# Side-chain changes in a minibinder against a bacterial DUF6922 protein

The target was a bacterial DUF6922 domain-containing protein.

Target sequence: MAGSSYHGIAMTEQIESKVRNDMKLPEFLFPLFWEYYPETIDIVKHAGPIMDRIMERGSWASMLWLRRTYSKDQLVSFLEKRGNRILPSRELNYWALISGIPPEKRQKWLEKARGRHHVWRGRHSH

Starting binder: SLKKLINKAIKVKKEYDPENEEMKKKLLKLIDELQEILEKYMGHAGDSYFKEMKKEIKAGKPPKEQFKEMIEMLKELYEAEKKEKKKKQ

Backbone model:
Amino acid sequence: MAGSSYHGIAMTEQIESKVRNDMKLPEFLFPLFWEYYPETIDIVKHAGPIMDRIMERGSWASMLWLRRTYSKDQLVSFLEKRGNRILPSRELNYWALISGIPPEKRQKWLEKARGRHHVWRGRHSH
Amino acid sequence: SLKKLINKAIKVKKEYDPENEEMKKKLLKLIDELQEILEKYMGHAGDSYFKEMKKEIKAGKPPKEQFKEMIEMLKELYEAEKKEKKKKQ
């Protein structure tokens, strides 16, 4: 009869659905990612872009979520690979401090960030 | 100081009564102080968030759960700074 085929399919779908739900971006973050389909964002696969956007522009709620979703090692890795070159100096200072980046390295990063001044992403201060 | 502000925020959250106009006034002033110190550390992140929080408090709503989480984030910042000062001498 058809019982064995039905069995395997149903179990696989339930397990995969549960894992995918655990990997979805929370709905309160959707406005921060308005140019994407936020329901398709995978917090593991897209961790870099998520950290980038939240560290640069996130509300307090999004920043708390970020710190509870990713490990300190993941935050450090992002900062070393990309964050120190793109984040504005204040955001970089905060995230480097919270992530435990050594003070000497943090100060070097901040020196370069202040020299960039171009991190204003299309805004004009006047 | 940051520690003093954190302790003040914990006390207000614990005792807050939305029908008490003096407590509402204290909470609104506290939120301004918190925003100022956070912008010092974080630039302008969260600006519209503080405006919306103050609007809801003026309308008689209690502070949202995110206010509690903000206090926890400030505690972590304070501890991180404390650890760095110990190392620098």
């Amino acid at each position: 009869m058809a019982g064995s085929s039905y069995h395997g399919i149903a179990m696989t779908e339930q397990i995969e659905s549960k894992v995918r739900n655990d990997m979805k971006l929370p709905e309160f973050l959707f406005p921060l990612f308005w140019e994407y389909y936020p329901e398709t964002i995978d917090i593991v696969k897209h961790a870099g872009p998520i950290m980038d956007r939240i560290m640069e522009r996130g509300s307090w709620a999004s920043m708390l979520w970020l710190r509870r979703t990713y490990s300190k090692d993941q935050l450090v890795s992002f900062l070393e690979k990309r964050g120190n070159r793109i984040l504005p100096s204040r955001e970089l200072n905060y995230w480097a401090l919270i992530s435990g980046i050594p003070p000497e390295k943090r100060q070097k990063w901040l020196e370069k960030a202040r020299g960039r001044h171009h991190v204003w992403r299309g805004r004009h201060s006047h | 100081s940051l520690k003093k502000l954190i302790n003040k925020a914990i006390k207000v959250k614990k005792e807050y009564d939305p029908e008490n106009e003096e407590m509402k006034k204290k909470l609104l002033k506290l939120i301004d102080e918190l925003q100022e110190i956070l912008e010092k550390y974080m630039g302008h992140a969260g600006d519209s968030y503080f405006k919306e929080m103050k609007k809801e408090i003026k309308a008689g709503k209690p502070p949202k759960e995110q206010f509690k989480e903000m206090i926890e984030m400030l505690k972590e910042l304070y501890e991180a700074e404390k650890k760095e000062k110990k190392k620098k001498q």

All structures and binding outcomes described here were predicted by computation, and none was measured.

## Step 1: E84V

E84V was predicted to be harmless, and the starting design remained the template. In the binder's fourth helix, Glu84 had lain against the target's Leu97 and Pro103 and formed a salt bridge with Arg106. The shorter, uncharged valine kept only the Pro103 contact, which suggested that the ion pair was dispensable.

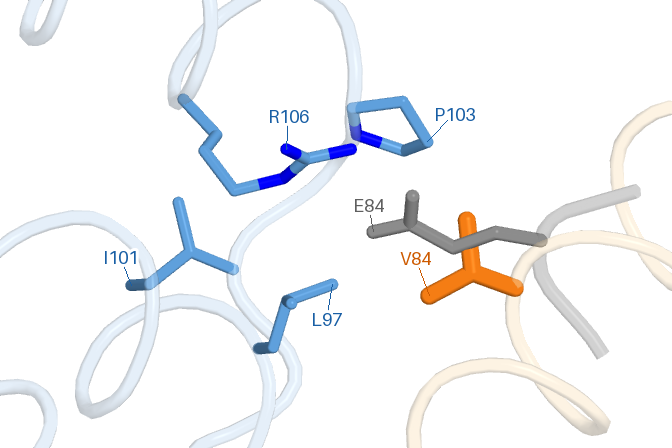
E84V near the target's Leu97, Pro103 and Arg106, with the old side chain gray, the new one orange and target residues blue. These views use one predicted model apiece and draw its polar contacts as dashes; the text follows the consensus of the predictions, so the two can differ.

## Step 2: K88R

K88R left predicted binding essentially unchanged and was not kept. Near the binder's C-terminus, neither lysine nor the equally positive arginine made a lasting contact with the target.

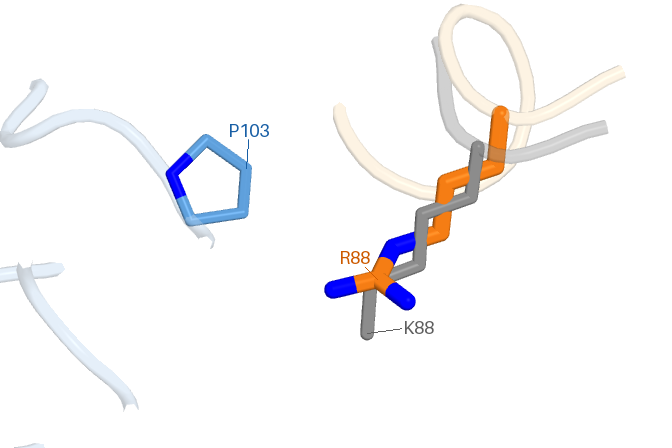
K88R with the target's Pro103.

## Step 3: E76P

By the model, E76P made binding neither more nor less likely, so the template stood. Glu76, in the fourth helix, had formed a salt bridge with the target's Arg67, whereas proline rested against Ile98. This nonpolar contact may have offset the lost ion pair and the strain that proline usually brings to a helix.

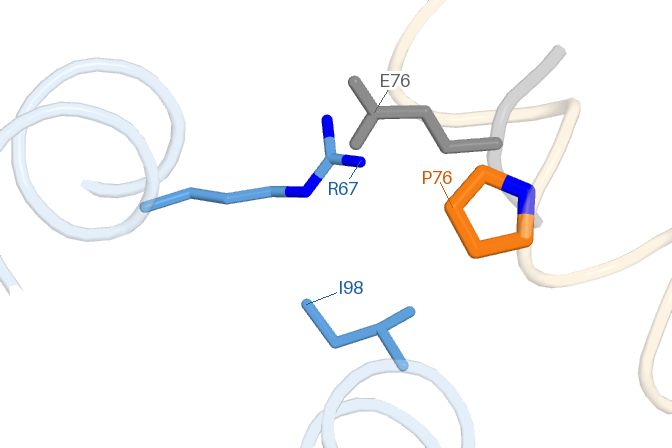
E76P with the target's Arg67 and Ile98.

## Step 4: G46P

With G46P, the binder was predicted to bind much more tightly, and this variant became the template. Gly46, in the loop between the second and third helices, had made no consistent contact, but proline lay against the target's Trp60. The binder's Met42 also reached Trp60, and its Tyr41 gained backbone hydrogen bonds to the target's Asn93 and Tyr94. Two binder contacts disappeared, Phe50 with Trp60 and Met73 with Leu64. Proline probably both stiffened the loop and offered a nonpolar ring to the indole.

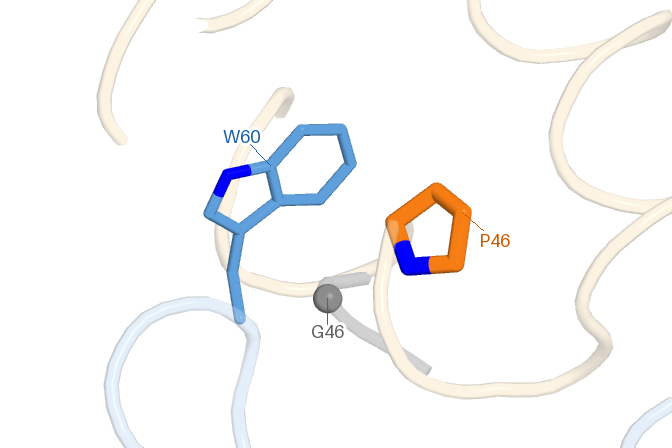
G46P beside the target's Trp60, with the old binder superimposed on the new pose.

## Step 5: Y41L

Y41L was expected to hurt badly and was discarded. Tyr41, at the end of the second helix, had hydrogen-bonded through its backbone to the target's Asn93 and Tyr94. With leucine, the model could not place the binder reliably. Leucine has the same backbone groups, so the aromatic side chain may have been needed to position them.

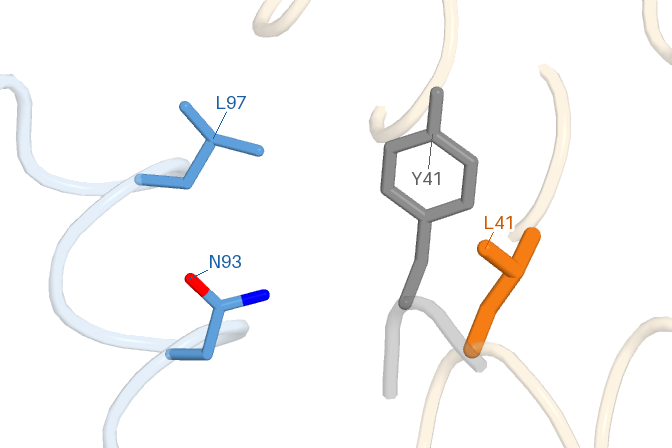
Y41L with the target's Asn93 and Leu97.

## Step 6: G43Y

The G43Y variant was far less likely to bind, by the model, and was dropped. In the binder's loop, Gly43 had grazed the target's Arg90 and Glu91, and tyrosine only brushed Tyr94. The binder's Met70 and Met73 gained packing, but Tyr41 lost both backbone hydrogen bonds and His44 lost its bond to the target's Arg57. The loop may have needed glycine's small size or its freedom to turn.

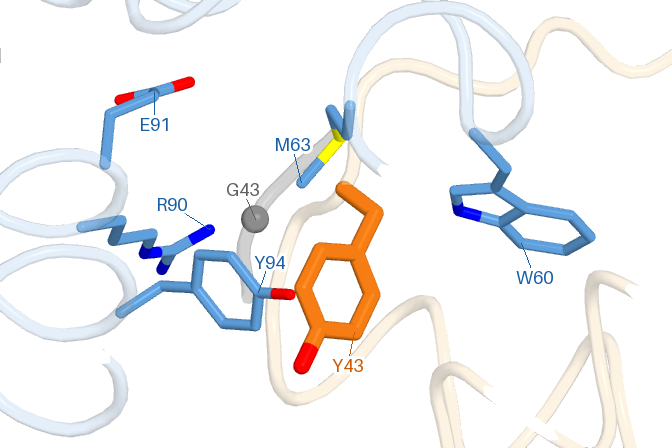
G43Y with the target's Trp60, Arg90, Glu91 and Tyr94.

## Step 7: M73Q

M73Q was predicted to be very harmful, and the template was retained. From the fourth helix, Met73 had nestled among the target's Trp60, Met63 and Tyr94. Glutamine left no dependable model of the complex. Although similar in length, it carries a polar amide that would probably be costly to bury in this hydrophobic patch.

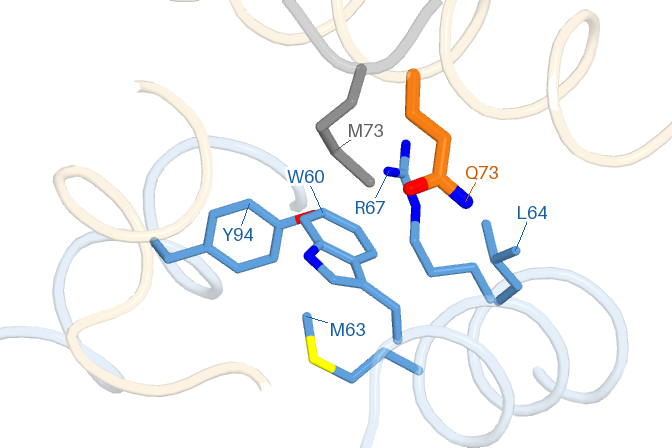
M73Q with the target's Trp60, Met63, Leu64 and Tyr94.

## Step 8: K40A

Predicted binding was much weaker with K40A, which was set aside. Lys40, in the second helix, had only skimmed the target's Arg90, and alanine made no lasting contact. The binder's Phe50, Glu69 and Met70 gained packing, while Tyr41 lost its hydrogen bond to the target's Tyr94, Met42 left Trp60, and His44 released Arg57. The effect appeared indirect, since the lysine's own contact was so slight.

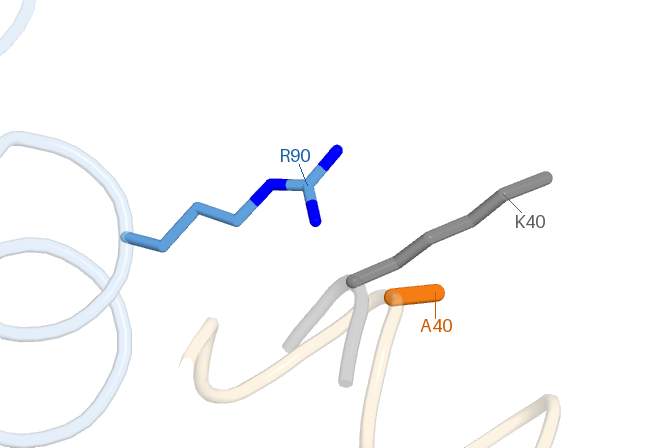
K40A beside the target's Arg90.

## Step 9: Y49F

Y49F was expected neither to help nor to hurt, and it was not adopted. Both rings lay against the target's Trp60 from the third helix, suggesting that the hydroxyl mattered little in this template. The target's Met63 exchanged contact with the binder's Met73 for Ala45, which also gained a backbone hydrogen bond with Trp60.

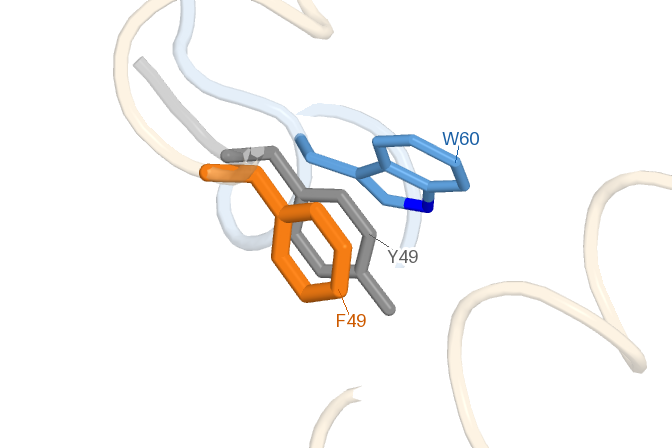
Y49F beside the target's Trp60.

## Step 10: H44N

H44N made the binder much less likely to bind, by the model, and was rejected. From the loop, His44 had hydrogen-bonded to the backbone of the target's Glu56, Arg57 and Gly58. It had also packed against Arg57 and Glu91 and bonded to Glu91 through both side chain and backbone. With asparagine, the binder's placement became uncertain. The smaller amide presumably could not match the imidazole's reach and bonding geometry.

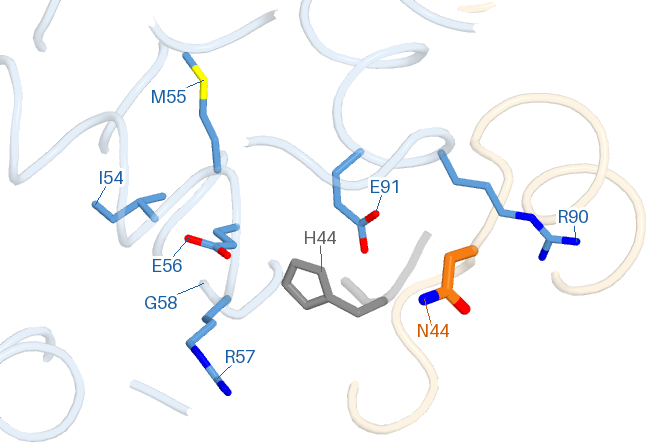
H44N with the target's Glu56, Arg57, Gly58 and Glu91, the variant overlaid on the earlier pose.

## Step 11: A45M

A45M was predicted to be helpful and joined G46P in the template. In the loop, Ala45 had only brushed the target's Gly58, Ser59, Trp60 and Met63. The longer, flexible methionine settled against Ser59 and Trp60, plausibly covering surface that alanine could not.

Nearby, the binder's Tyr41 traded its earlier hydrogen bonds for a backbone bond with the target's Glu91 and packing on Tyr94. The binder's Gly43 also bonded to Glu91, while His44 lost its bond to Arg57.

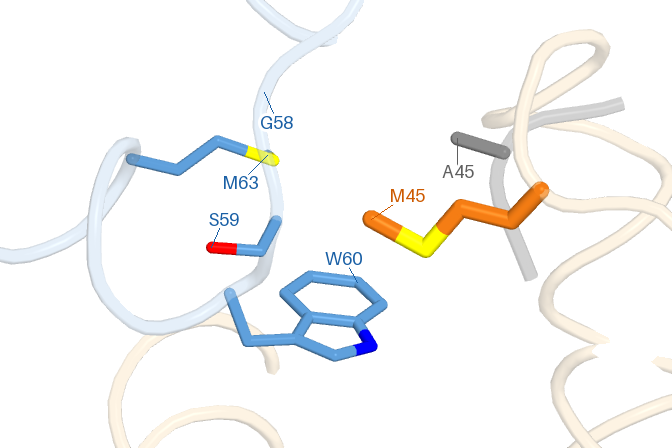
A45M with the target's Ser59, Trp60 and Met63, the old binder superimposed on the new pose.

## Step 12: M73V

The binder carrying M73V was predicted to bind more tightly and became the template. Met73 had by then contacted the target's Trp60, Met63, Leu64, Tyr94 and Trp95, with a backbone hydrogen bond to Tyr94. Valine kept only the packing on Trp60, Leu64 and Tyr94, and the binder's Glu84 gained contact with the target's Leu97. Taken with M73Q, this suggested that the site favored a nonpolar group, and that a compact one might seat the helix better.

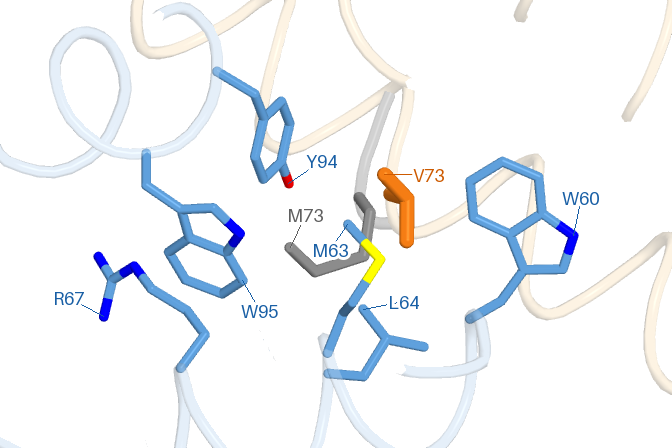
M73V with the target's Trp60, Met63, Leu64, Tyr94 and Trp95.

## Step 13: K88L

K88L was expected to hurt considerably and was not carried forward. The C-terminal lysine had made no lasting contact, and leucine merely grazed the target's Glu104. Far away, the binder's His44 and Met45 gained contacts, but Tyr41 came off the target's Asn93 and Tyr94, and Met42 left Met63. Arginine had been tolerated earlier, so positive charge may have mattered, though the local contacts did not explain the result.

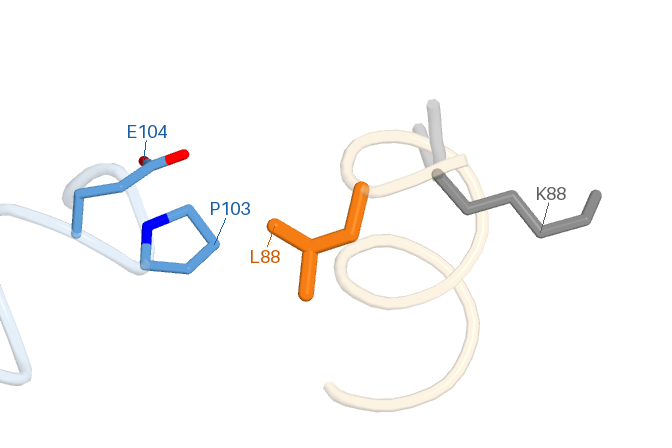
K88L with the target's Pro103 and Glu104.

## Step 14: S48D

S48D was predicted to weaken binding sharply, leaving the template as it was. Neither serine nor aspartate, early in the third helix, contacted the target consistently. Yet the binder's Tyr41 lost its packing on the target's Asn93 and Tyr94, and Gly43 lost its bond to Glu91. The added negative charge may have disturbed the adjoining loop.

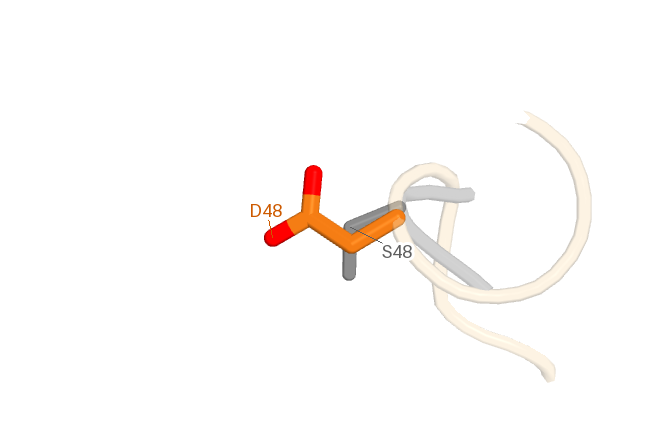
S48D, with the old binder superimposed on the new pose and no target residue near enough to be drawn.

## Step 15: K40W

The model rated K40W as very harmful, and it was discarded. Lys40 had lightly touched the target's Arg90 and Asn93, whereas tryptophan packed against Arg90. However, the binder's Glu39 and Gly43 lost their backbone hydrogen bonds to the target's Arg90 and Glu91, and Tyr41 left Asn93. As with alanine, replacing the lysine seemed to unsettle its neighbors.

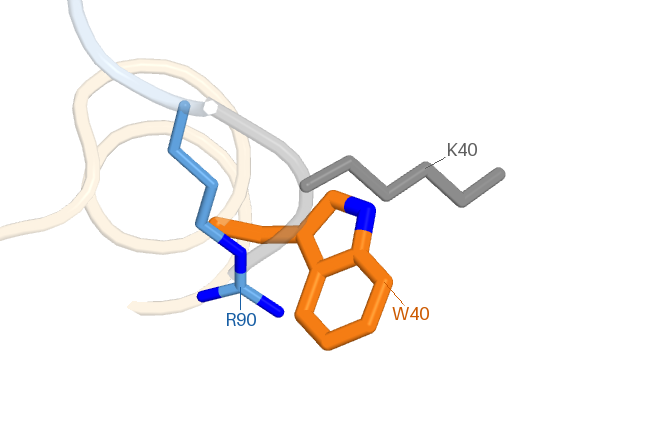
K40W beside the target's Arg90.

## Step 16: E76I

With E76I, the binder was predicted to bind far more weakly, so the template stayed. Glu76 had rested against the target's Arg67, and isoleucine turned to Ile98. The binder's Pro46 gained contact with the target's Ser59, but Met45 left Ser59, Tyr41 left Asn93, and Glu69 left Trp60. Proline had made the same switch to Ile98 harmlessly in an earlier template, so that exchange alone did not explain the loss.

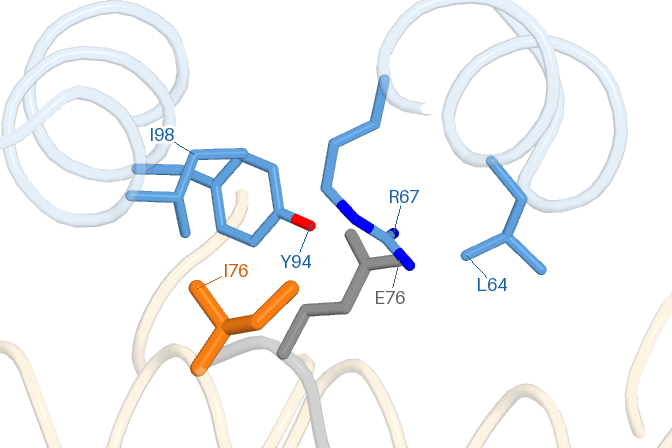
E76I with the target's Leu64, Arg67, Tyr94 and Ile98.

## Step 17: K40A

On this later template, K40A was again expected to hurt greatly and was not kept. Lysine had skimmed the target's Arg90 and Asn93, and alanine brushed only Arg90. The binder's Tyr41 lost its packing on the target's Asn93 and Tyr94, and Gly43 its bond to Glu91. Both smaller and bulkier replacements had thus fared poorly, suggesting that lysine helped to position this segment.

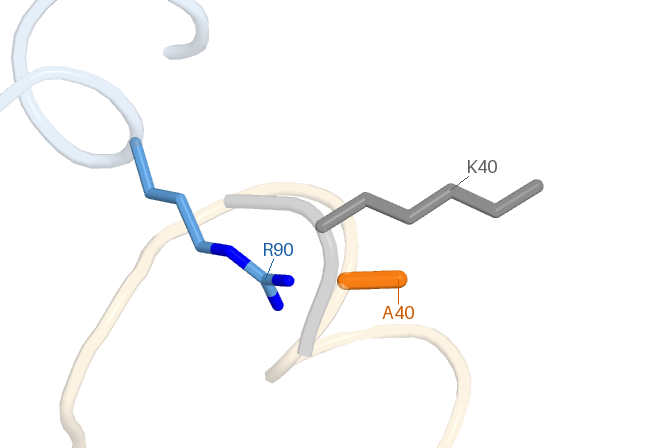
K40A with the target's Arg90.

## The resulting design

The best design carried A45M+G46P+M73V. It was predicted to bind much more tightly than the starting binder, and its interface was modelled with confidence.

Final binder: SLKKLINKAIKVKKEYDPENEEMKKKLLKLIDELQEILEKYMGHMPDSYFKEMKKEIKAGKPPKEQFKEMIEVLKELYEAEKKEKKKKQ

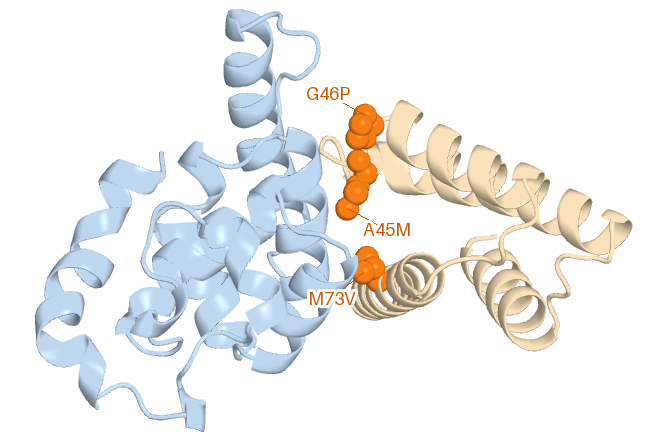
The final complex, with the target pale blue, the binder pale orange and the side chains that differ from the start as orange spheres.

## What the predictions favored for this target

The predictions favored nonpolar cover for the target's Trp60, Met63, Leu64 and Tyr94. The binder's Leu38, Met42, Met45, Tyr49, Met70, Val73 and Leu77 supplied much of it. Methionine was preferred to alanine at binder position 45 and compact valine to methionine at 73, while either tyrosine or phenylalanine served at 49. Proline was strongly favored at 46, perhaps mainly for shaping the loop, since it was not among the final design's main contacts.

The binder's Tyr41, Gly43 and His44 formed a polar anchor around the target's Glu91, with the histidine also reaching Glu56 to Gly58. The model favored keeping this aromatic residue, glycine and imidazole, together with the neighboring Lys40. The salt bridge from the binder's Glu84 appeared optional.

The changes to avoid were a polar amide at binder position 73, bulk at 43, aspartate at 48, isoleucine at 76 and leucine at 88. Even positions with little direct contact mattered, and the large predicted losses repeatedly coincided with a loosened hold around the binder's Tyr41.